A tryptophan in a loop, close to a run of lysines and arginines, is the most distinctive residue of this site on heat shock protein 15 from Bacteroidota. The binder facing it is a three-helix miniprotein of 91 residues. All structures and effects on binding described here come from computational prediction, not from experiment.

Target: MRLDKFLWSVRLFKTRSIATDECKKSRVKVNGLIAKPSKEINNSDIIEIKYHLYTKTIRIIAIPTQRISAKLVNDFILDITPVEEYAKLDMIRENTSTYKPKWKGRPTKKDRRNIDEFFTNLPKN

Starting binder: SKEEQLEMIADFFKGLLRKWQREAIEEDPSISKEEAIEILSVETVKLVDIAEERVPGLDAMELLDRLDQFLWKLKEEHDELVEEVKKERAQ

Modelled complex:
Amino acid sequence: MRLDKFLWSVRLFKTRSIATDECKKSRVKVNGLIAKPSKEINNSDIIEIKYHLYTKTIRIIAIPTQRISAKLVNDFILDITPVEEYAKLDMIRENTSTYKPKWKGRPTKKDRRNIDEFFTNLPKN
Amino acid sequence: SKEEQLEMIADFFKGLLRKWQREAIEEDPSISKEEAIEILSVETVKLVDIAEERVPGLDAMELLDRLDQFLWKLKEEHDELVEEVKKERAQ
Repeated sequence: MRLDKFLWSVRLFKTRSIATDECKKSRVKVNGLIAKPSKEINNSDIIEIKYHLYTKTIRIIAIPTQRISAKLVNDFILDITPVEEYAKLDMIRENTSTYKPKWKGRPTKKDRRNIDEFFTNLPKN
Repeated sequence: SKEEQLEMIADFFKGLLRKWQREAIEEDPSISKEEAIEILSVETVKLVDIAEERVPGLDAMELLDRLDQFLWKLKEEHDELVEEVKKERAQ
């Protein structure tokens, strides 16, 4: 199976087009090497996905025949992302310094009210 | 469904991030795409934390990954948006 189809099939990307583009932008490695969208993947391959905030690492357990439901994802991939990558997100939460002193931060009071209204009206089912 | 709920939250937050990118440019038209996206990265983490608190059982990491993906799109569109804001100010 092609790398881009696999990434989409296991729901790591919402669309196949996004998965293809991420590979073309050199944001996906297979076994430590930047991989083309057409790279043939195998069981036990290690995939690194560079997001903006952190890098996710997964190991292939099984290769699906089609896009799978969210409930089945853990039958096909194992998340092996180092704890240090998740710690980057905690550092963002703790670090309130901005590069731009002019930026007053968000949400504003108005934004906060809009967010609260959104969640109040969100269907619970 | 939980999937539909996650989609609605993600779409709402993407709208906020687009709005905030524009506001950052309006406050400083010289802001680089790297600087703007770094600002929005902090706001993204805050939004995910808000959603996780408000929606029991939400897959916060999946929401984060979707919004992170969207930050790359905003970065690619940044220079066009800067030119759009400059054009509007000249009128």

Each variant is compared with the template, the leading design at that point. Changes such as E35R are always in the binder, while residues with three-letter names belong to the target unless assigned to the binder.

What happens with E35R/D49Q/E76L? In the binder's second helix, Glu35 grazes Tyr99 and Lys100, and its Asp49 forms a salt bridge with Arg93. The binder's third helix pairs Glu76 with Lys25.

Prediction: The variant binds more weakly. The arginine only brushes Tyr99, the glutamine hardly reaches Arg93, and the leucine finds no partner. Removing acids that face positive side chains probably costs electrostatic attraction.

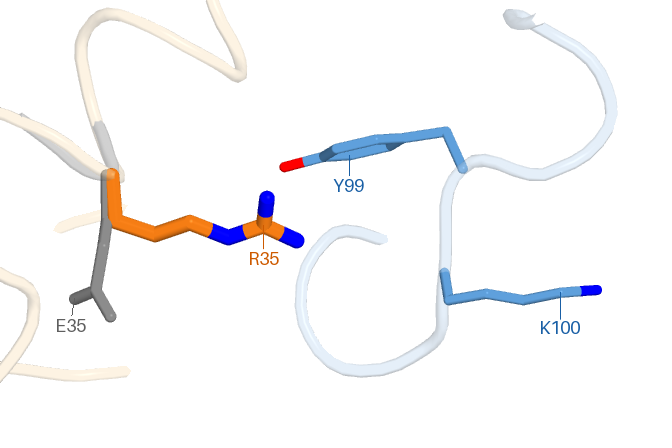
E35R near Tyr99 and Lys100, with the old side chain gray, the new one orange and target residues blue. The close-ups each come from a single predicted structure, whose polar contacts are dashed; the text follows the consensus of the predictions, so the two can differ.

How does W20Q/D65L/E76Y fare? The first-helix tryptophan lies against Trp103, Arg106 and Pro107 and hydrogen-bonds to Asp111. The third-helix aspartate touches Tyr51, hydrogen-bonds to Tyr54 and pairs with Lys56, while the glutamate pairs with Lys25.

Prediction: The modelled interaction gets much weaker. Glutamine only skims the tryptophan's site, leucine touches Tyr51 and Tyr54 without polar bonds, and tyrosine loses Lys25. Lost aromatic surface and lost charge pairs may both contribute.

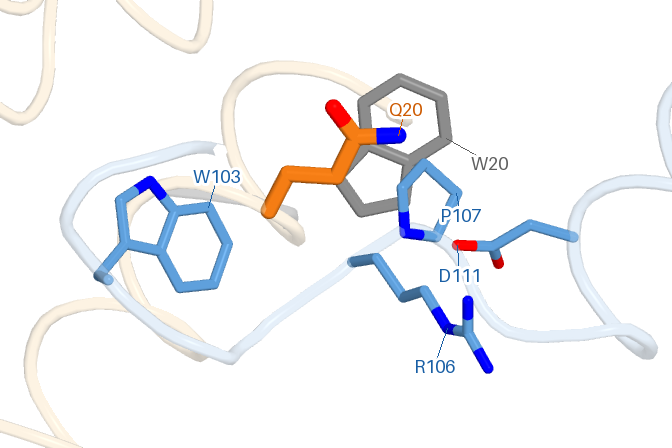
W20Q beside Trp103, Arg106, Pro107 and Asp111.

What about I37K/E38D/S41R, all in the second helix? The isoleucine rests on His52, the glutamate on Tyr99, and the serine just reaches His52, Leu53 and Ile92.

Prediction: These changes impair binding. Lysine keeps His52 and arginine settles against all the serine's neighbors, but aspartate loses Tyr99. Positive charges may sit poorly beside this partly hydrophobic patch.

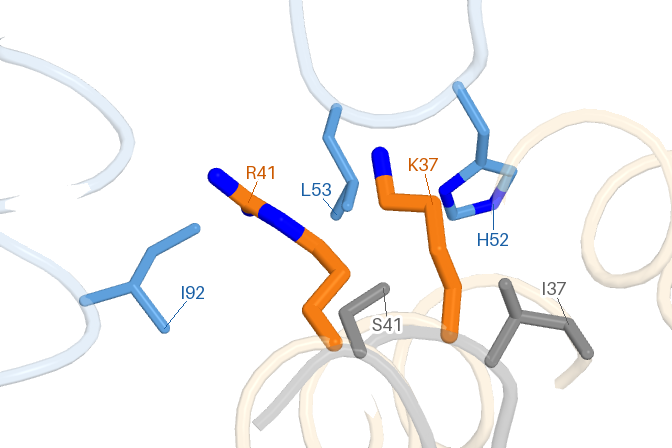
S41R and I37K near His52, Leu53 and Ile92.

Where does K14E/S41M/E52K/E76D lead? Binder positions 14 and 52 have no lasting partner, the serine skims His52, Leu53 and Ile92, and the glutamate at 76 pairs with Lys25.

Prediction: The variant binds more tightly and becomes the template. Methionine lies against His52 and Leu53, the binder's Val45 also reaches Leu53, and aspartate keeps the Lys25 bridge. Positions 14 and 52 remain unengaged. A flexible nonpolar chain plausibly suits this patch, though its share of the gain is not isolated.

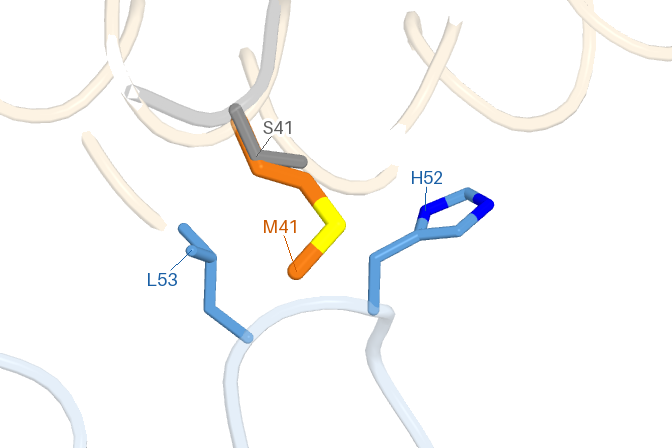
S41M beside His52 and Leu53.

What follows from S1G/L64I/Q69T? The N-terminal serine grazes Asn125. In the third helix, the leucine contacts Leu53 and Leu89, and the glutamine contacts Phe13 and Ile18.

Prediction: The modelled interaction gets stronger, and this variant takes over as the template. Glycine makes a backbone hydrogen bond with Asn125, isoleucine loosens its hold, and threonine keeps only Phe13. The binder's Trp72 gains a hydrogen bond to the Lys50 backbone. With contacts both lost and gained, the cause is unclear.

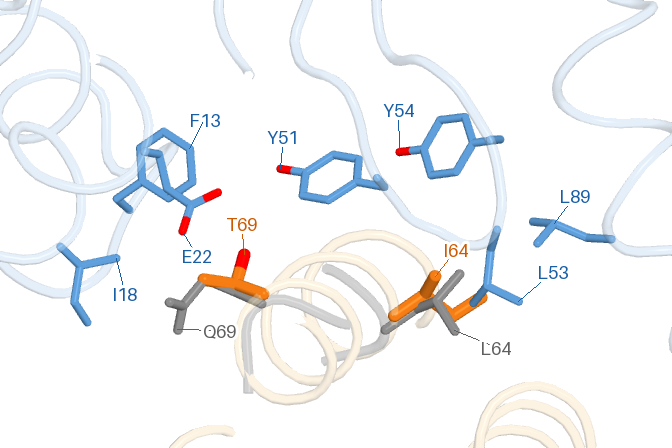
Q69T and L64I with Phe13, Ile18, Leu53 and Leu89.

What if M41S/T69Q/D76E restores the starting residues at these positions? The methionine covers His52 and Leu53, the threonine touches Phe13, and the aspartate pairs with Lys25.

Prediction: The result is far inferior by the score. Glutamine adds Tyr51 and a hydrogen bond to the Leu12 backbone, and glutamate bridges both Lys25 and Arg27. Serine, however, makes only glancing contact, and the binder's Val45 loses Leu53. Extra polar bonds may not compensate for poorer nonpolar packing.

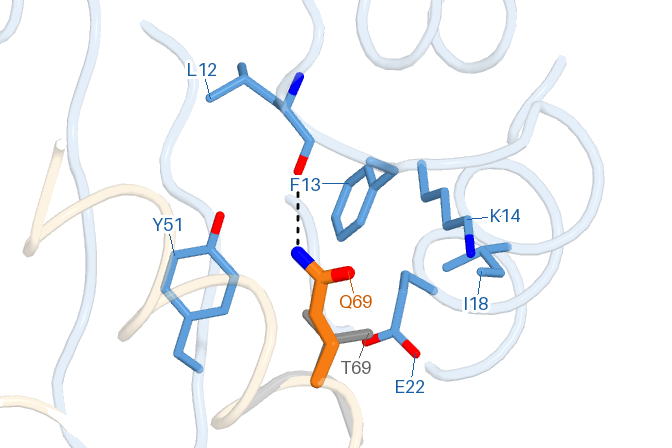
T69Q near Leu12, Phe13 and Tyr51.

What does G1Y/V42R/D68L do? The glycine bonds to the Asn125 backbone and the second-helix valine touches Thr96. The third-helix aspartate lies against Tyr51 and hydrogen-bonds to the His52 side chain and the backbone of His52 and Leu53.

Prediction: Binding is greatly impaired. Tyrosine leans on Asn125, arginine only brushes the region around Thr96, and leucine contacts just Leu53. Leucine's side chain cannot accept hydrogen bonds, a likely part of the loss.

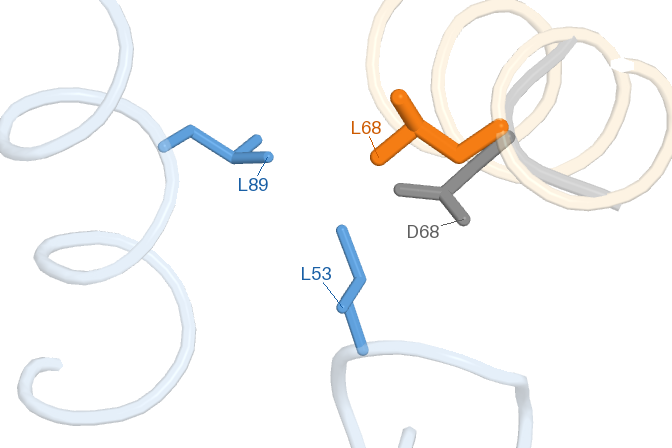
D68L near Leu53 and Leu89, with the old binder laid onto the new pose.

How does W20Y/E43N/R54Y/L63F compare? The tryptophan spans Trp103, Arg106, Pro107 and Asp111, and the second-helix glutamate hydrogen-bonds to Trp103 and the Arg106 backbone. The arginine pairs with Asp116 and lies on Phe119, while the leucine has no partner.

Prediction: The combination is computed to be unfavorable. Tyrosine at 20 retains Arg106 and Asp111 but loses Trp103 and Pro107, and asparagine drops the glutamate's bonds. Tyrosine at 54 keeps Phe119 and trades the salt bridge for a hydrogen bond, and phenylalanine stays unengaged. The smaller residues at 20 and 43 probably hold the loop less well.

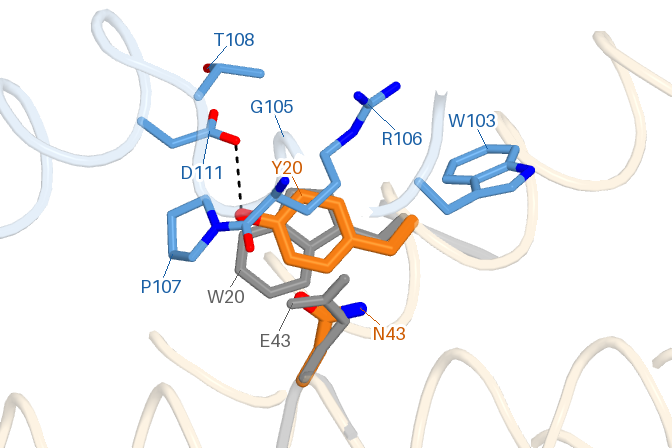
W20Y and E43N beside Trp103, Arg106, Pro107 and Asp111.

What comes of E23I/D28A/K46G/L71I? The first-helix glutamate pairs with Arg106, and the loop aspartate grazes Lys102. The second-helix lysine hydrogen-bonds to the Arg106 backbone, and the third-helix leucine touches His52.

Prediction: The variant binds more weakly. Isoleucine at 71 keeps His52, but isoleucine at 23 only skims Trp103, and alanine and glycine touch nothing. The binder's Glu43 also loses its bond to the Arg106 backbone, so a weakened polar network there is a reasonable explanation.

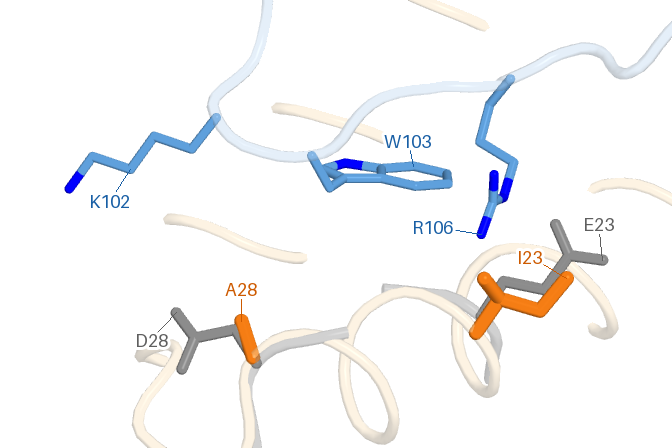
E23I and D28A near Lys102, Trp103 and Arg106.

What is the effect of L47M/D65I/W72Q? The second-helix leucine brushes Ile115, and the aspartate engages Tyr51, Tyr54 and Lys56. The third-helix tryptophan lies against Arg27, Lys50 and His52 and hydrogen-bonds to the Lys50 backbone.

Prediction: The modelled interaction weakens sharply. Methionine finds no partner, isoleucine touches Tyr54 and Tyr86 without polar bonds, and glutamine keeps Arg27 and His52 but loses Lys50. Both nonpolar replacements at 65 accompany large losses, hinting that the acid matters, although both variants also lose a tryptophan.

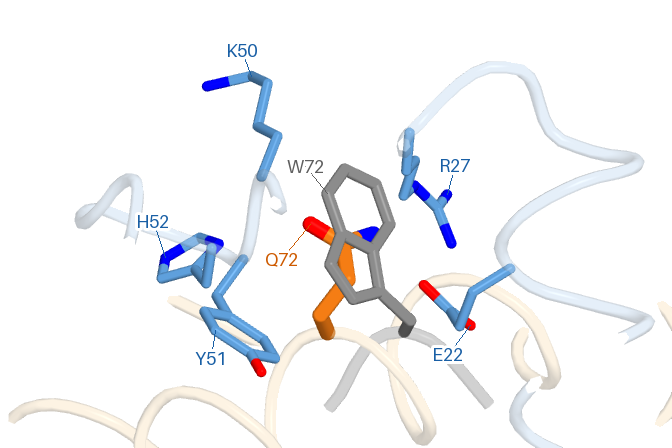
W72Q beside Arg27, Lys50 and His52.

How about E3L/K19N/A24S/D68N? In the first helix, the glutamate binds Arg11 and the Ala70 backbone, the lysine pairs with Asp111, and the alanine touches Trp103. The aspartate holds the loop from Tyr51 to Leu53.

Prediction: The variant is much inferior by the score. Serine keeps Trp103, and asparagine at 68 preserves the backbone bonds while losing the His52 side chain. The salt bridges to Arg11 and Asp111 disappear, so the cost may be spread across several sites.

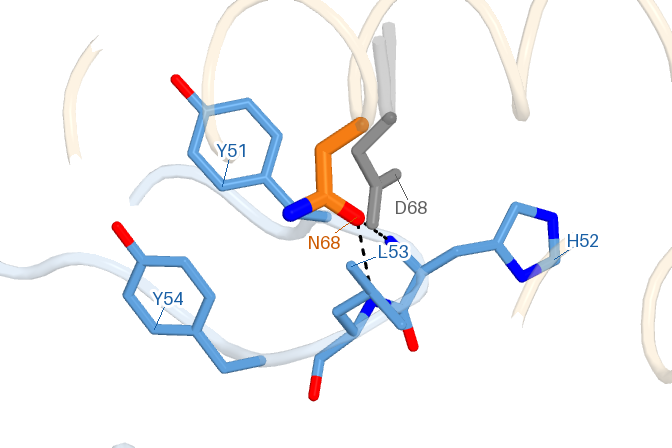
D68N beside Tyr51, His52, Leu53 and Tyr54.

What happens under L16N/I50E/D68L/L71P? The first-helix leucine rests on Ile115, and the second-helix isoleucine grazes Pro107, Ile115 and Phe119. The aspartate bonds to His52 and Leu53, and the leucine at 71 touches His52.

Prediction: Binding is severely impaired. Asparagine loses Ile115, and glutamate pairs with Arg112 but sits near the like-charged Asp116. Leucine at 68 meets Tyr51 and Tyr54 without hydrogen bonds. Proline still touches His52 but may distort the helix, one of several plausible penalties.

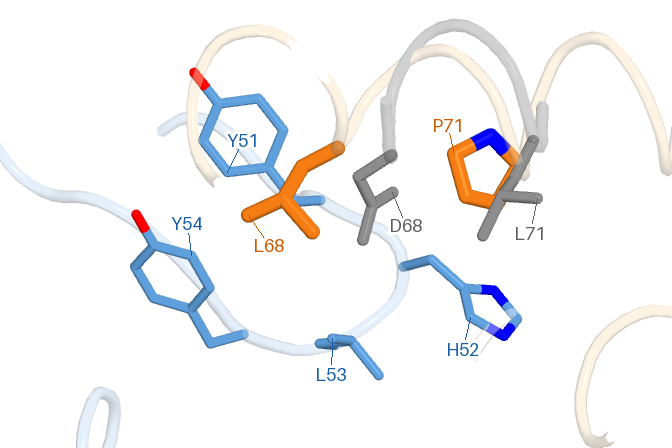
D68L and L71P near Tyr51, His52, Leu53 and Tyr54.

How does E7Y/K19N/W20D turn out? In the first helix, the glutamate pairs with Lys14, the lysine pairs with Asp111, and the tryptophan spans Trp103, Arg106, Pro107 and Asp111.

Prediction: The variant binds more weakly. Tyrosine touches Lys14 without a salt bridge, and asparagine loses Asp111. Aspartate keeps Trp103 and pairs with Arg106, which the binder's Glu23 relinquishes. This new pairing may offset only part of what is lost.

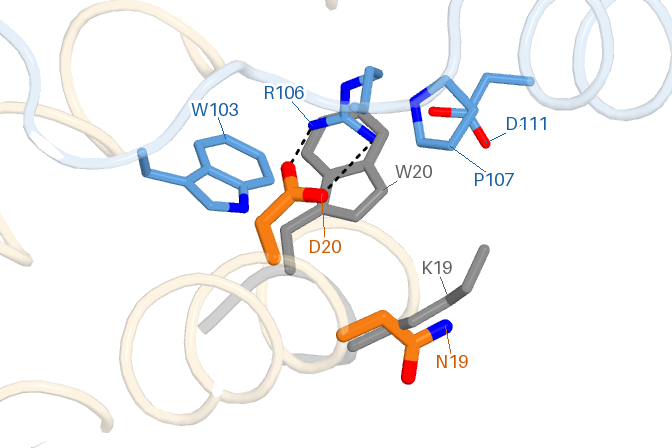
W20D and K19N near Trp103, Arg106, Pro107 and Asp111.

What does V45N/D49A/R54Q bring to the second helix? The valine sits among Leu53, Ile92 and Arg93, the aspartate pairs with Arg93, and the arginine engages Asp116 and Phe119.

Prediction: The changes are computed to be highly unfavorable. Asparagine only brushes Leu53, alanine has no partner, and glutamine retains just Phe119. The helix probably suffers from losing a hydrophobic contact and its salt bridges here together.

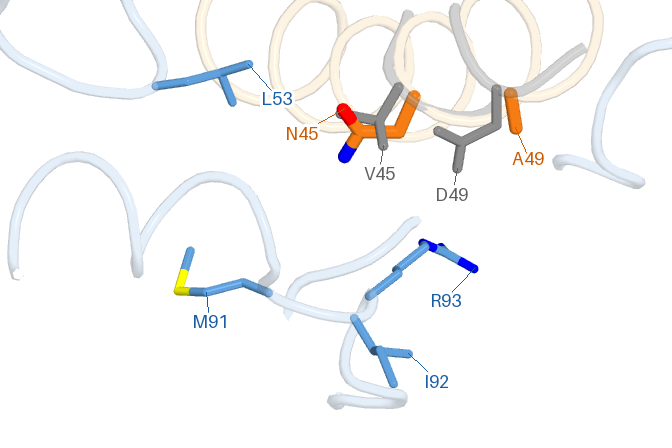
V45N and D49A near Leu53, Ile92 and Arg93.

Where does L6F/D28N/V42I leave things? The first-helix leucine has no partner, the loop aspartate grazes Lys102, and the valine touches Thr96.

Prediction: Binding is essentially unchanged, and the template stays. Phenylalanine remains unengaged, asparagine still grazes Lys102, and isoleucine skims Ile92 and Asn95. These positions seem to tolerate modest changes. The binder's Glu35 loses a bridge to Lys100, as in several other variants, so that bridge alone is unlikely to explain their losses.

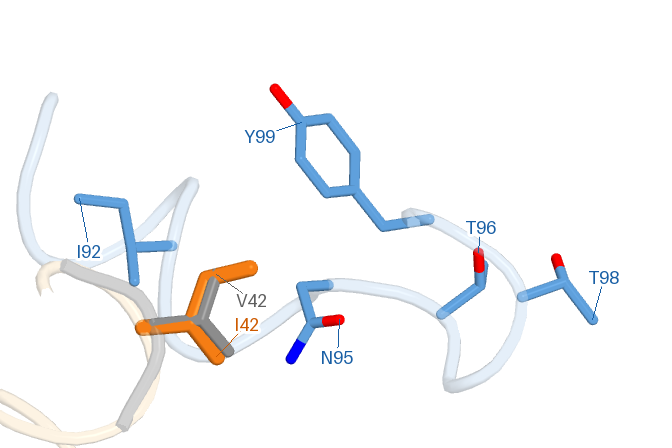
V42I near Ile92, Asn95 and Thr96.

What results from E3R/E43T/R66L/L71F? The glutamate at 3 binds Arg11 and Ala70, and the one at 43 bonds to Trp103 and Arg106. The third-helix arginine lies against the like-charged Lys14, and the leucine touches His52.

Prediction: The modelled interaction gets far weaker. The new arginine faces Arg11 with like charge, and threonine loses the loop hydrogen bonds. Leucine only grazes Lys14, and phenylalanine keeps His52. Relieving one repulsion apparently cannot make up for creating another and shedding polar bonds.

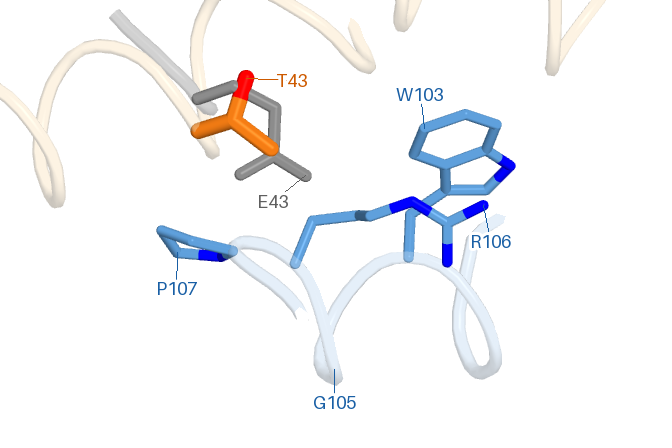
E43T beside Trp103, Gly105, Arg106 and Pro107.

What is the outcome of G1S/I9T/E27D? The glycine bonds to Asn125. In the first helix, the isoleucine contacts Phe118, Phe119 and Leu122, and the glutamate binds Arg106 and the Lys102 backbone.

Prediction: The variant is about level with the template by the score and is not carried forward. Serine and aspartate make only light contact, while threonine keeps both phenylalanines. The binder's Gln5 now meets Leu122 and its Ile50 meets Phe119, perhaps compensating.

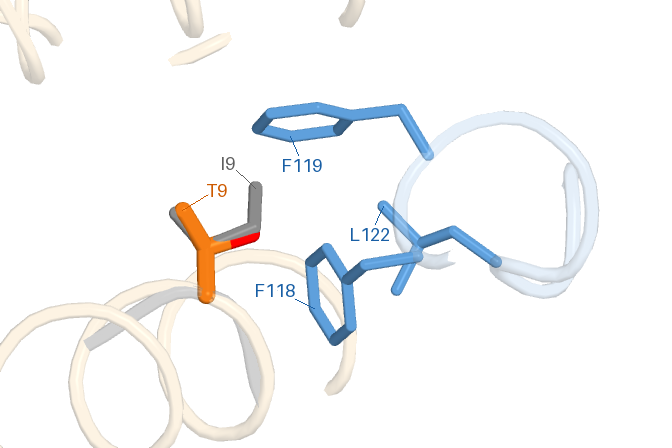
I9T beside Phe118, Phe119 and Leu122.

The best design overall combines K14E/S41M/E52K/E76D with S1G/L64I/Q69T. It is predicted to bind far more tightly than the starting binder, with a confidently modelled interface.

Final binder: GKEEQLEMIADFFEGLLRKWQREAIEEDPSISKEEAIEILMVETVKLVDIAKERVPGLDAMELIDRLDTFLWKLKDEHDELVEEVKKERAQ

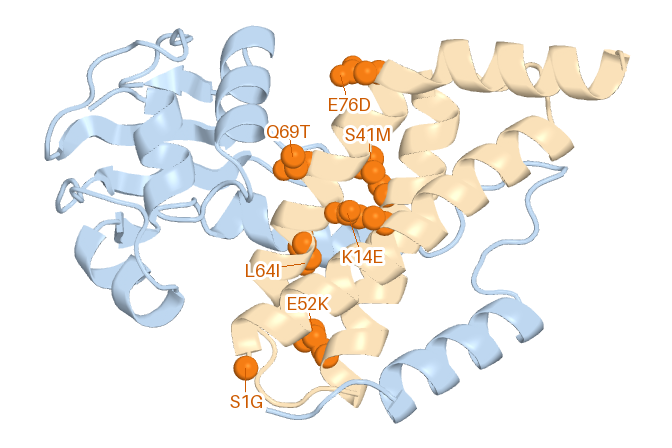
The final complex, target pale blue and binder pale orange, with side chains that differ from the start as orange spheres.

What does this target want from a binder? Because changes always come in groups, the preference at any one position is an inference. The predictions favor nonpolar side chains on its hydrophobic patches: methionine at binder position 41 and valine at 45 around Leu53, and leucine at 16 on Ile115, alongside the binder's Phe12 and Phe13 against Phe118 and Phe119. They favor tryptophan at 20 against the Trp103 loop and at 72 beside Lys50 and His52.

They also favor hydrogen-bonding acids, with aspartate at 68 for the His52 loop and glutamate at 43 for Trp103 and Arg106. Acids at 3, 7, 23, 49, 65 and 76 meet Arg11, Lys14, Arg106, Arg93, Lys56 and Lys25 respectively, while lysine at 19 and arginine at 54 meet Asp111 and Asp116. Positions 1, 6, 9, 27, 28 and 42 appear to accept modest changes. The predictions argue against shrinking the tryptophans, neutralizing paired charges, placing a positive residue opposite Arg11, putting proline in the third helix, and giving up nonpolar packing around Leu53 for extra polar contacts.